# Designing a minibinder against a DUF2141 protein

The target was a DUF2141 domain-containing protein from Novosphingobium sp. PC22D. The site lay across several strands and their neighbouring loops, and offered a mixture of glycines, hydrophobic side chains and basic residues.

Target sequence: MNKYLAAPAAAIVALGLATSAPAAAQYRQEIRNDMSKCTRGSSSAVMVTVDGIKNSIGPVRVQAYNATSGEWLKKGKWLKRIEVPAKAGTMTFCLPVPGPGNYAIAVRHDANDNGDTDITIDGGGMSNNPSITIFNLGKPSYTKTAFPVGDGVKSIRIQMKYM

Starting binder, a helical minibinder of 70 residues: QLSEEEREILEEFAEAAFMFYLRGFDGEDEEAARSELREYFRELLSENSDKLSEDLKEFLQKEFANDDSQ

Folding the sequences together gives this model.
């Protein structure tokens, strides 16, 4: 049984920390598809046209990576991602990038939108439309998918593929 | 040297792996997703068992259908 009444505890100190955030992480930035960032005069960006989208079920996801062996298709190493409802046929996306450099794009269509992991239904594509062969076992190296981006907008086309 | 039929089956394996890598594992349980992929490959091997040499089946099982215990 404590006989002491409340002693004033230590001061409330939530303040006084510098709120300067570290430089923002450049990975895993989910963005909206804002085509106004892919116009003449825009800073470095990729305008991606995706052809051959099979149907309007589920989302299409477009991810931009630095084109390096350590980042291409690595978990958590994508720079920016757009995910929007699919529209059959052709869709266009704008992915701002940090600046001039070499990048690679991966596209996925979750064509059944039921949270199912049935890979026989999904669609996919990559920048430069590399061949999928028994020699690369379904994973083209970044050297096949890489393309340069300068100080403005780079336009590319990707063909969606289904099994 | 691969038969045309064996080549087509190997291309199906490569296409499935391609789709797997494009899924990205952000927000998913990576082990569960990898386990599901291995089950898919085991079924694909079983469905095509009569069309593949024993050496090729062993190769595909090691590359796609087994846990790498090494």
């Amino acid at each position: 049984m404590n006989k002491y009444l409340a002693a004033p505890a230590a001061a409330i100190v939530a303040l006084g920390l510098a709120t300067s955030a570290p430089a923002a992480a450049q990975y895993r930035q989910e963005i909206r598809n804002d085509m106004s960032k892919c116009t003449r005069g825009s800073s470095s960006a990729v305008m991606v046209t995706v052809d051959g989208i099979k149907n309007s079920i589920g989302p299409v996801r477009v991810q931009a990576y630095n084109a390096t062996s350590g980042e291409w298709l690595k978990k958590g190493k994508w720079l920016k991602r757009i995910e929007v409802p699919a529209k059959a046929g052709t869709m266009t996306f704008c992915l701002p990038v940090p600046g001039p450099g070499n990048y690679a794009i991966a596209v996925r269509h979750d064509a059944n939108d039921n949270g199912d992991t049935d890979i026989t239904i999904d669609g996919g594509g990559m920048s430069n439309n590399p061949s999928i062969t028994i020699f690369n076992l379904g994973k083209p190296s970044y050297t096949k998918t890489a393309f340069p981006v300068g100080d403005g907008v780079k336009s590319i086309r990707i063909q969606m593929k289904y099994m | 040297q691969l038969s045309e039929e064996e080549r087509e089956i190997l291309e199906e394996f490569a296409e499935a792996a391609f789709m797997f890598y494009l899924r990205g594992f952000d927000g998913e349980d990576e082990e569960a997703a990898r386990s599901e992929l291995r089950e898919y490959f085991r079924e694909l091997l079983s469905e095509n068992s009569d069309k593949l040499s024993e050496d090729l089946k062993e190769f595909l099982q090691k590359e796609f259908a087994n846990d790498d215990s090494q």

All structures and binding outcomes described here were computed, not measured. Each variant was built on the working design, the best obtained up to that point, and compared with it.

## The first helix and its neighbours

The first variant, A14T/Y21W, altered two positions in the binder's first helix, where Ala14 lay against target Leu137 and Tyr21 against target Lys139. The predicted interaction was neither stronger nor weaker, and the starting sequence remained the working design. Thr14 met target Ile132 and Thr133, while Trp21 kept the lysine contact and hydrogen-bonded to the backbone of target Leu137, without evident net benefit.

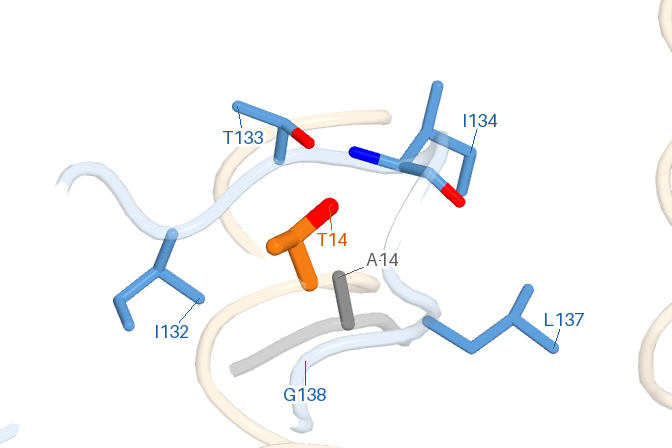
Replacement A14T beside target Ile132, Thr133, Ile134 and Leu137, with the old side chain in gray, the new one in orange and target residues in blue. Here and below, any dashes link polar atoms that lie close in one sampled model; the text goes by what most predictions agree on, which may be fewer bonds.

E12V/A14W/E36L returned to Ala14 and also replaced Glu12, which grazed target Met163, and Glu36, a second-helix residue with no lasting partner. It pushed predicted binding downward and was discarded. No reliable pose emerged. Tryptophan may have been too large for the space beside target Leu137, although the other replacements could have contributed.

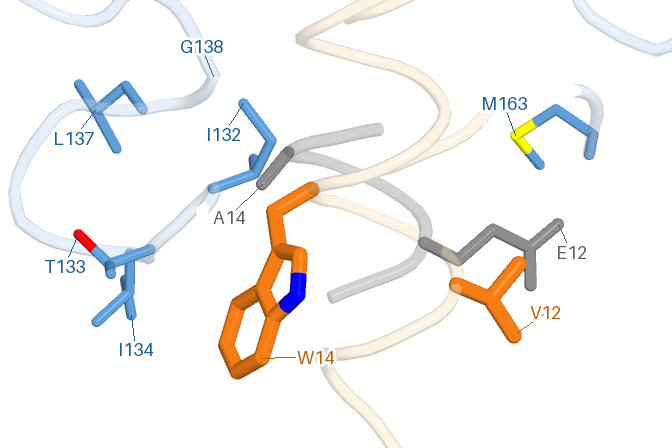
Replacements A14W and E12V near target Ile132, Ile134, Leu137 and Met163.

In D26G/E36D/Y40F, Glu36 changed along with Asp26, which hydrogen-bonded to target Trp78 from the end of the first helix, and Tyr40, which touched target Ile119 from the second. Predicted affinity was retained, and the working design stood. Gly26 bonded to Trp78 through backbone, Asp36 brushed target Thr117 and Phe40 still met Ile119. Neither the aspartate side chain nor the tyrosine hydroxyl appeared essential.

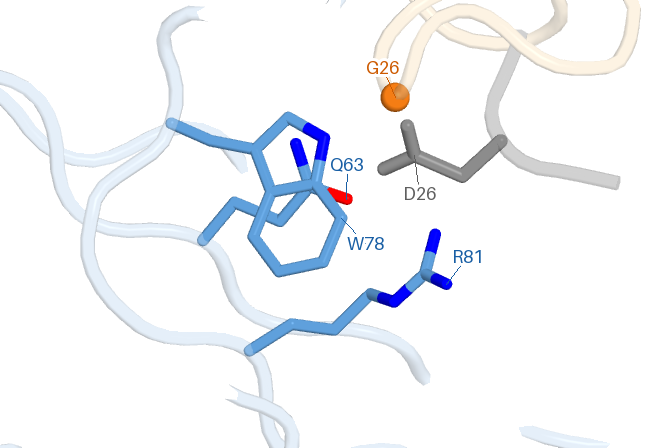
Replacement D26G near target Gln63, Trp78 and Arg81, with the old binder superimposed on the new pose.

F18Y/D26I/E28Q again removed Asp26, together with loop residue Glu28, which lightly touched target Lys75. It also changed Phe18, whose ring covered target Gly124, Gly125, Met126, Ile132 and Gly138. The predicted association was essentially unaltered, and the variant was not kept. Tyr18 occupied much the same patch and hydrogen-bonded to its backbone, Ile26 lay among target Arg61, Gln63 and Arg108, and Gln28 had no steady partner. Glycines leave the backbone exposed, which probably suited either flat ring at position 18.

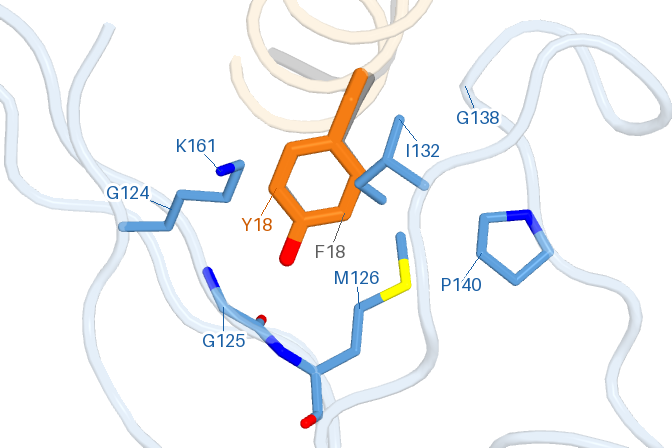
Replacement F18Y near target Gly124, Gly125, Met126, Ile132 and Pro140.

## The margins of the site and the central strands

E11Y/E36S replaced binder Glu11, which only skimmed target Ile134, and the unengaged Glu36. It behaved in the prediction as an equivalent of the working design and was set aside. Tyr11 reached target Ile132 and Ser36 grazed target Thr117, suggesting that extra contact at these margins was worth little.

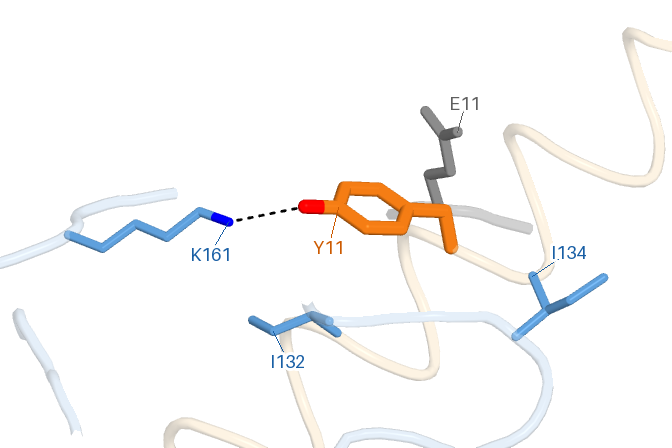
Replacement E11Y near target Ile132, Ile134 and Lys161.

E15R/L22K/E36D changed Glu36 and two first-helix residues: Glu15, loosely touching target Ile132 and Met163, and Leu22, seated on target Ala106, Gly124 and Met126. The predicted interaction was weaker, and the variant was dropped. It could not be placed with confidence. Since E36D had already been tolerated, a plausible cause was the lysine charge introduced into Leu22's nonpolar seat.

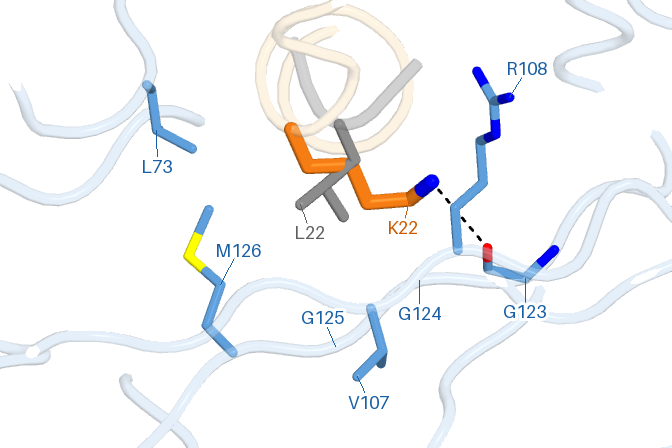
Replacement L22K near target Leu73, Arg108, Gly124 and Met126.

E15R/E30S/Y40H repeated the arginine and replaced two second-helix residues, Glu30, salt-bridged to target Lys75, and Tyr40, next to target Ile119. Predicted binding moved in neither direction, so nothing was carried forward. Arg15 rested on target Met163, His40 met target Thr120 and Ser30 lost the salt bridge, which thus seemed dispensable. Tolerance of Arg15 also pointed further toward L22K as the previous variant's liability.

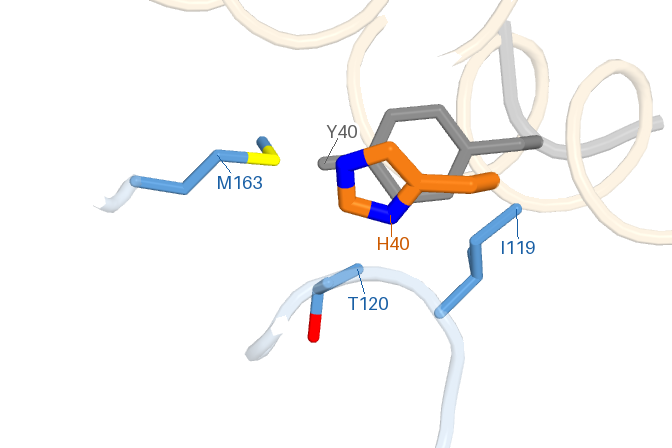
Replacement Y40H near target Ile119, Thr120 and Met163.

S46E changed a second-helix serine that made no persistent target contact. Predicted affinity held level, and the working design was unchanged. The glutamate likewise found no partner, as expected away from the interface.

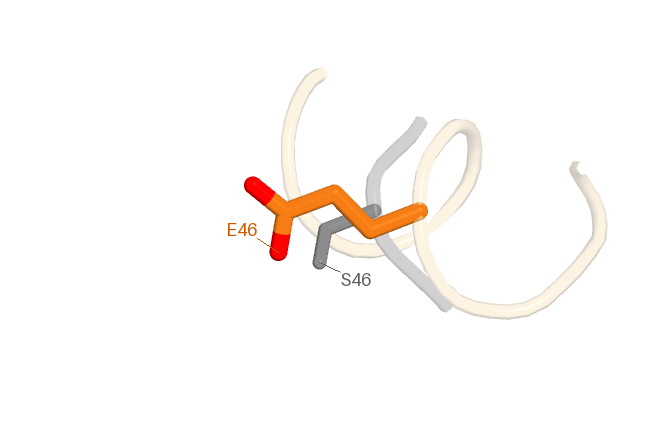
Replacement S46E, with no target residue close enough to be shown.

## The Lys75 loop and the target's C-terminus

F25A removed a ring that lay against target Lys75 near the end of the binder's first helix. This strengthened the predicted association and gave a new working design. Ala25 touched target Leu73, and new contacts appeared between binder Ala14 and target Thr133 and between binder Tyr40 and target Met163. The gain belonged to this single replacement, perhaps because the smaller side chain let the helix settle more favourably.

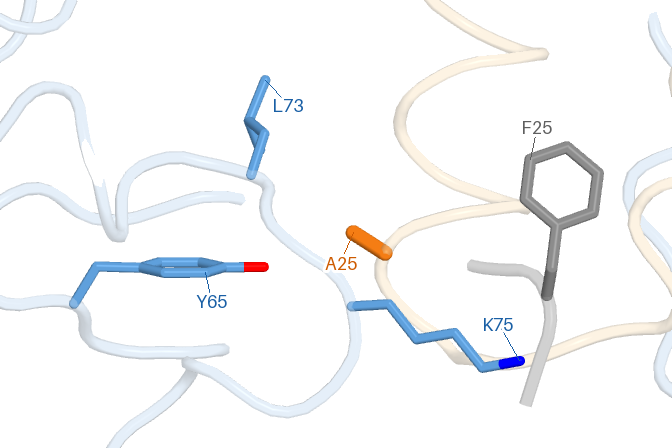
Replacement F25A near target Tyr65, Leu73 and Lys75, with the old binder superimposed on the new pose.

M19F/Y21H/A33I replaced Met19, then resting on target Ile119, Gly123 and Gly124; Tyr21, beside target Gly138 and Lys139; and Ala33, an unengaged second-helix residue. The variant was a predicted improvement and became the working design. Phe19 kept the methionine's partners and extended to target Lys161, Tyr162 and Met163, whereas His21 retained only Lys139 and Ile33 stayed clear of the target. Fuller coverage of the glycine-rich strand by a rigid ring was the likeliest explanation, though it was not tested alone.

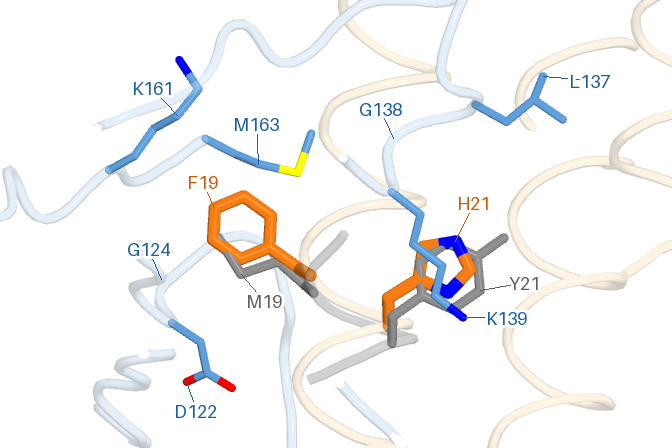
Replacements M19F and Y21H near target Gly124, Lys139, Lys161 and Met163.

E15K/F64I changed Glu15, by now salt-bridged to target Lys161, and Phe64, which reached target Ile134 and Leu137 from the third helix. The predicted interaction was weaker than that of the working design, which was retained. Lys15 touched target Met163 without the salt bridge, and Ile64 lost steady contact. Either loss might have mattered, although the earlier tolerance of Arg15 argued against a general ban on positive charge there.

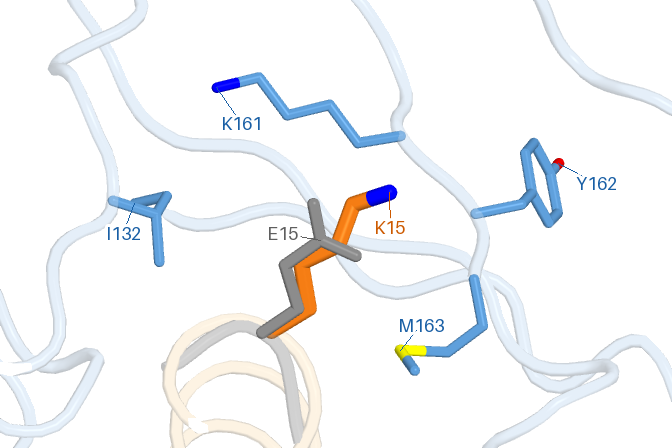
Replacement E15K near target Ile132, Lys161, Tyr162 and Met163.

## The Ile119 and Leu137 flanks

F20T/R23M/E30K replaced Phe20, which contacted target Ile119; Arg23, which lay against target Thr117 and the like-charged Arg108; and Glu30, now without a partner. Predicted binding fell sharply, and the variant was rejected. Thr20 and Lys30 made no lasting contact, Met23 shifted to target Ile119 and Asp122, and binder Asp26 lost a salt bridge to target Arg81. Any relief of charge repulsion was apparently outweighed, possibly by the loss of hydrophobic cover over Ile119.

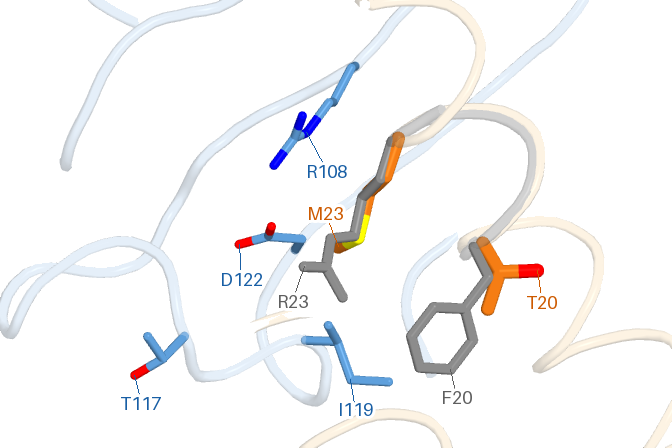
Replacements R23M and F20T near target Arg108, Thr117, Ile119 and Asp122.

A14Y/A17F enlarged two first-helix alanines, Ala14 against target Ile132 and Thr133, and Ala17 at the fringe of target Leu137 and Gly138. Predicted affinity was diminished, and both alanines were kept. Tyr14 took up target Ile134 and Leu137, binder Phe64 lost those same partners, and Phe17 only grazed Gly138. Displacement of the third helix was a plausible cost, consistent with position 14 accepting threonine but faring poorly in both variants that put a ring there.

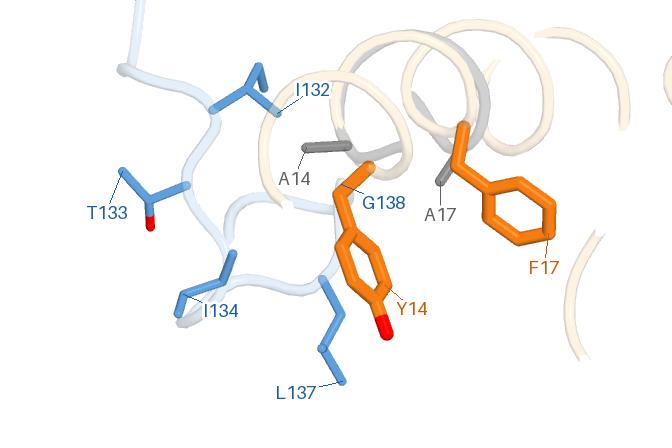
Replacements A14Y and A17F near target Ile132, Ile134, Leu137 and Gly138.

## The arginine cluster and the glycine-rich surface

D26S/E28D altered Asp26, which now formed salt bridges with target Arg61, Arg81 and Arg108, and Glu28, also paired with Arg108. The predicted association was strengthened, and this became the working design. Ser26 made backbone hydrogen bonds with Arg61 and Arg81, Asp28 preserved its salt bridge, and binder Ala25 gained a backbone hydrogen bond with target Gln63. Closer backbone pairing may have compensated for the lost charge, but neither replacement could be credited separately.

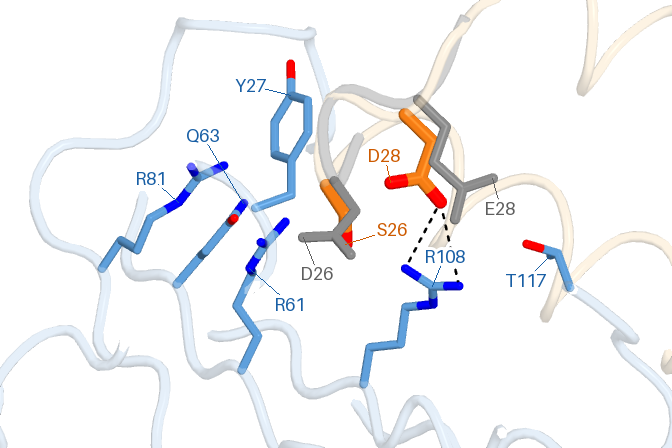
Replacements D26S and E28D near target Arg61, Gln63, Arg81 and Arg108.

F18M/E36I replaced the ring over target Gly124, Gly125, Met126, Ile132 and Gly138, along with Glu36, which skirted target Thr117 to Ile119. The result was a severely compromised binder in the prediction and was not adopted. Met18 kept most partners but lost Gly125, Ile36 grazed Thr117, and binder Phe20 parted from Ile119. A flexible chain probably covered the flat patch less well than phenylalanine or tyrosine, although a hydrophobic residue at position 36 had also accompanied an earlier decline.

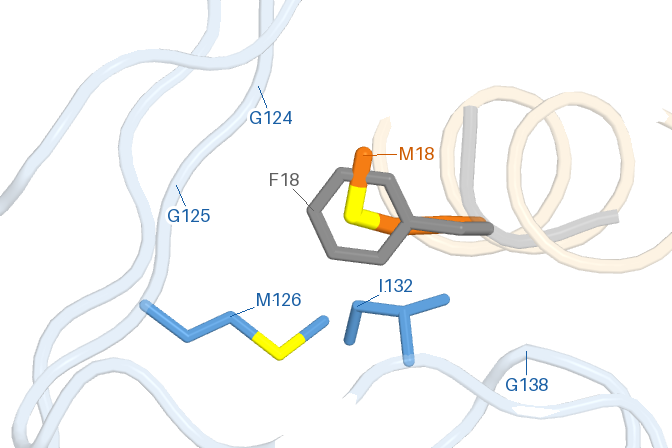
Replacement F18M near target Gly124, Gly125, Met126, Ile132 and Gly138.

F20Y/L22F modified Phe20, against target Ile119, and Leu22, against target Gly124 and Met126. The predicted interaction was far weaker, so the working design stayed. With no dependable pose, the cause remained uncertain. The ring at position 22 may have overfilled a leucine-sized space, or the new hydroxyl may have been poorly accommodated.

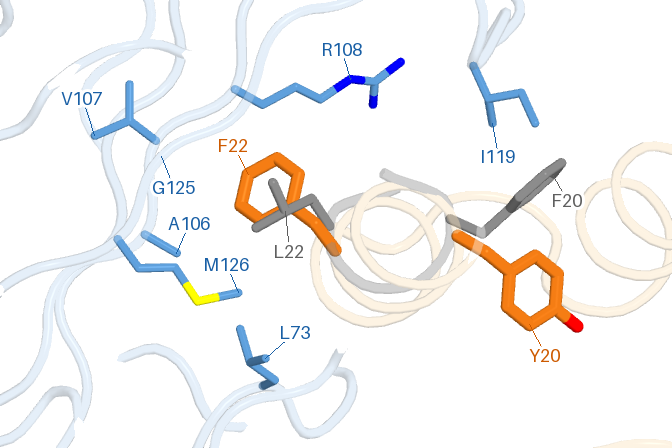
Replacements L22F and F20Y near target Ala106, Arg108, Ile119 and Met126.

L10K/F19V/G27D changed Leu10, which touched target Ile134; Phe19, which spanned target Ile119, Asp122 to Gly124 and Lys161 to Met163; and loop residue Gly27, close to target Lys75. It drove predicted binding steeply downward and was abandoned. Again no trustworthy pose was obtained. Valine is short and a poor helix former, so it could hardly have matched Phe19's reach, though the two new charges may also have interfered.

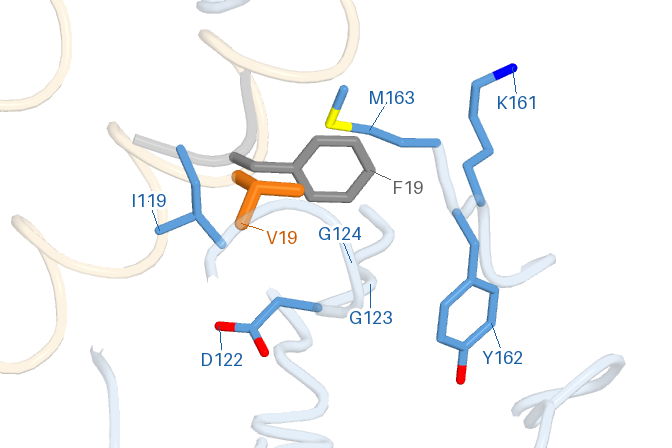
Replacement F19V near target Ile119, Gly123, Gly124, Tyr162 and Met163.

L10A/L37A shortened Leu10, beside target Ile134, and Leu37, a second-helix residue with no steady target contact. Predicted affinity improved, and the variant was adopted. Ala10 still touched Ile134, Ala37 remained unengaged, and binder Phe59 gained contact with target Leu137. The Ala25 hydrogen bond to target Gln63 and the Asp28 salt bridge to target Arg108 were lost. The helices may have repacked slightly, but the contacts did not clearly explain the gain.

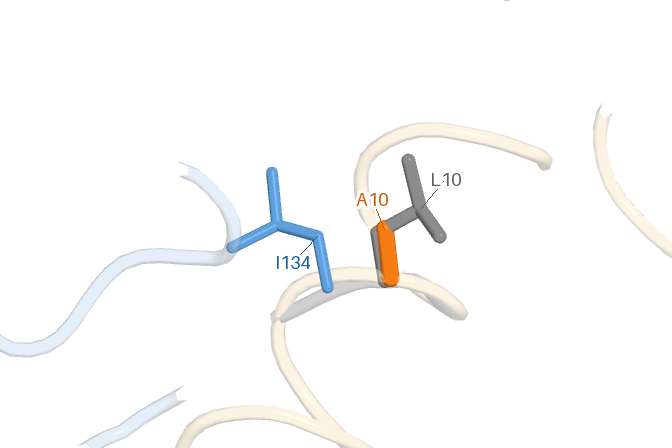
Replacement L10A beside target Ile134.

## The resulting interface

That variant was the best overall. It carried L10A/M19F/Y21H/F25A/D26S/E28D/A33I/L37A, had a confidently modelled interface and was predicted to bind far better than the starting design.

Final sequence: QLSEEEREIAEEFAEAAFFFHLRGASGDDEEAIRSEAREYFRELLSENSDKLSEDLKEFLQKEFANDDSQ

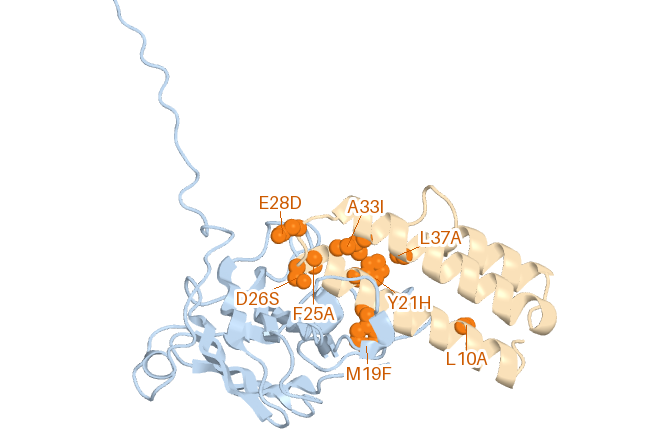
The final complex, with the target in pale blue, the binder in pale orange and side chains that differ from the start as orange spheres.

The predictions favoured a hydrophobic first-helix face laid across the target's glycine-rich surface. On the binder, this meant an aromatic ring at position 18 over target Gly124 to Met126, phenylalanine at 19 reaching the target's C-terminus, leucine at 22 against target Met126, and phenylalanine at 20 beside target Ile119. Binder Phe59 and Phe64 covered target Ile134 and Leu137 from the third helix, while binder Arg23 appeared acceptable despite its proximity to target Arg108.

Around this core, the predictions favoured small binder residues: alanine at 10, 14 and 25, and serine at 26, accompanied by aspartate at 28, beside the target's arginines. They disfavoured variants with rings at 14 or 17, charge or extra bulk at 22, or loss of the rings at 18, 19, 20 or 64, and salt bridges were an unreliable guide. Only the benefit of F25A was isolated; the other preferences were inferred from replacements made in combination.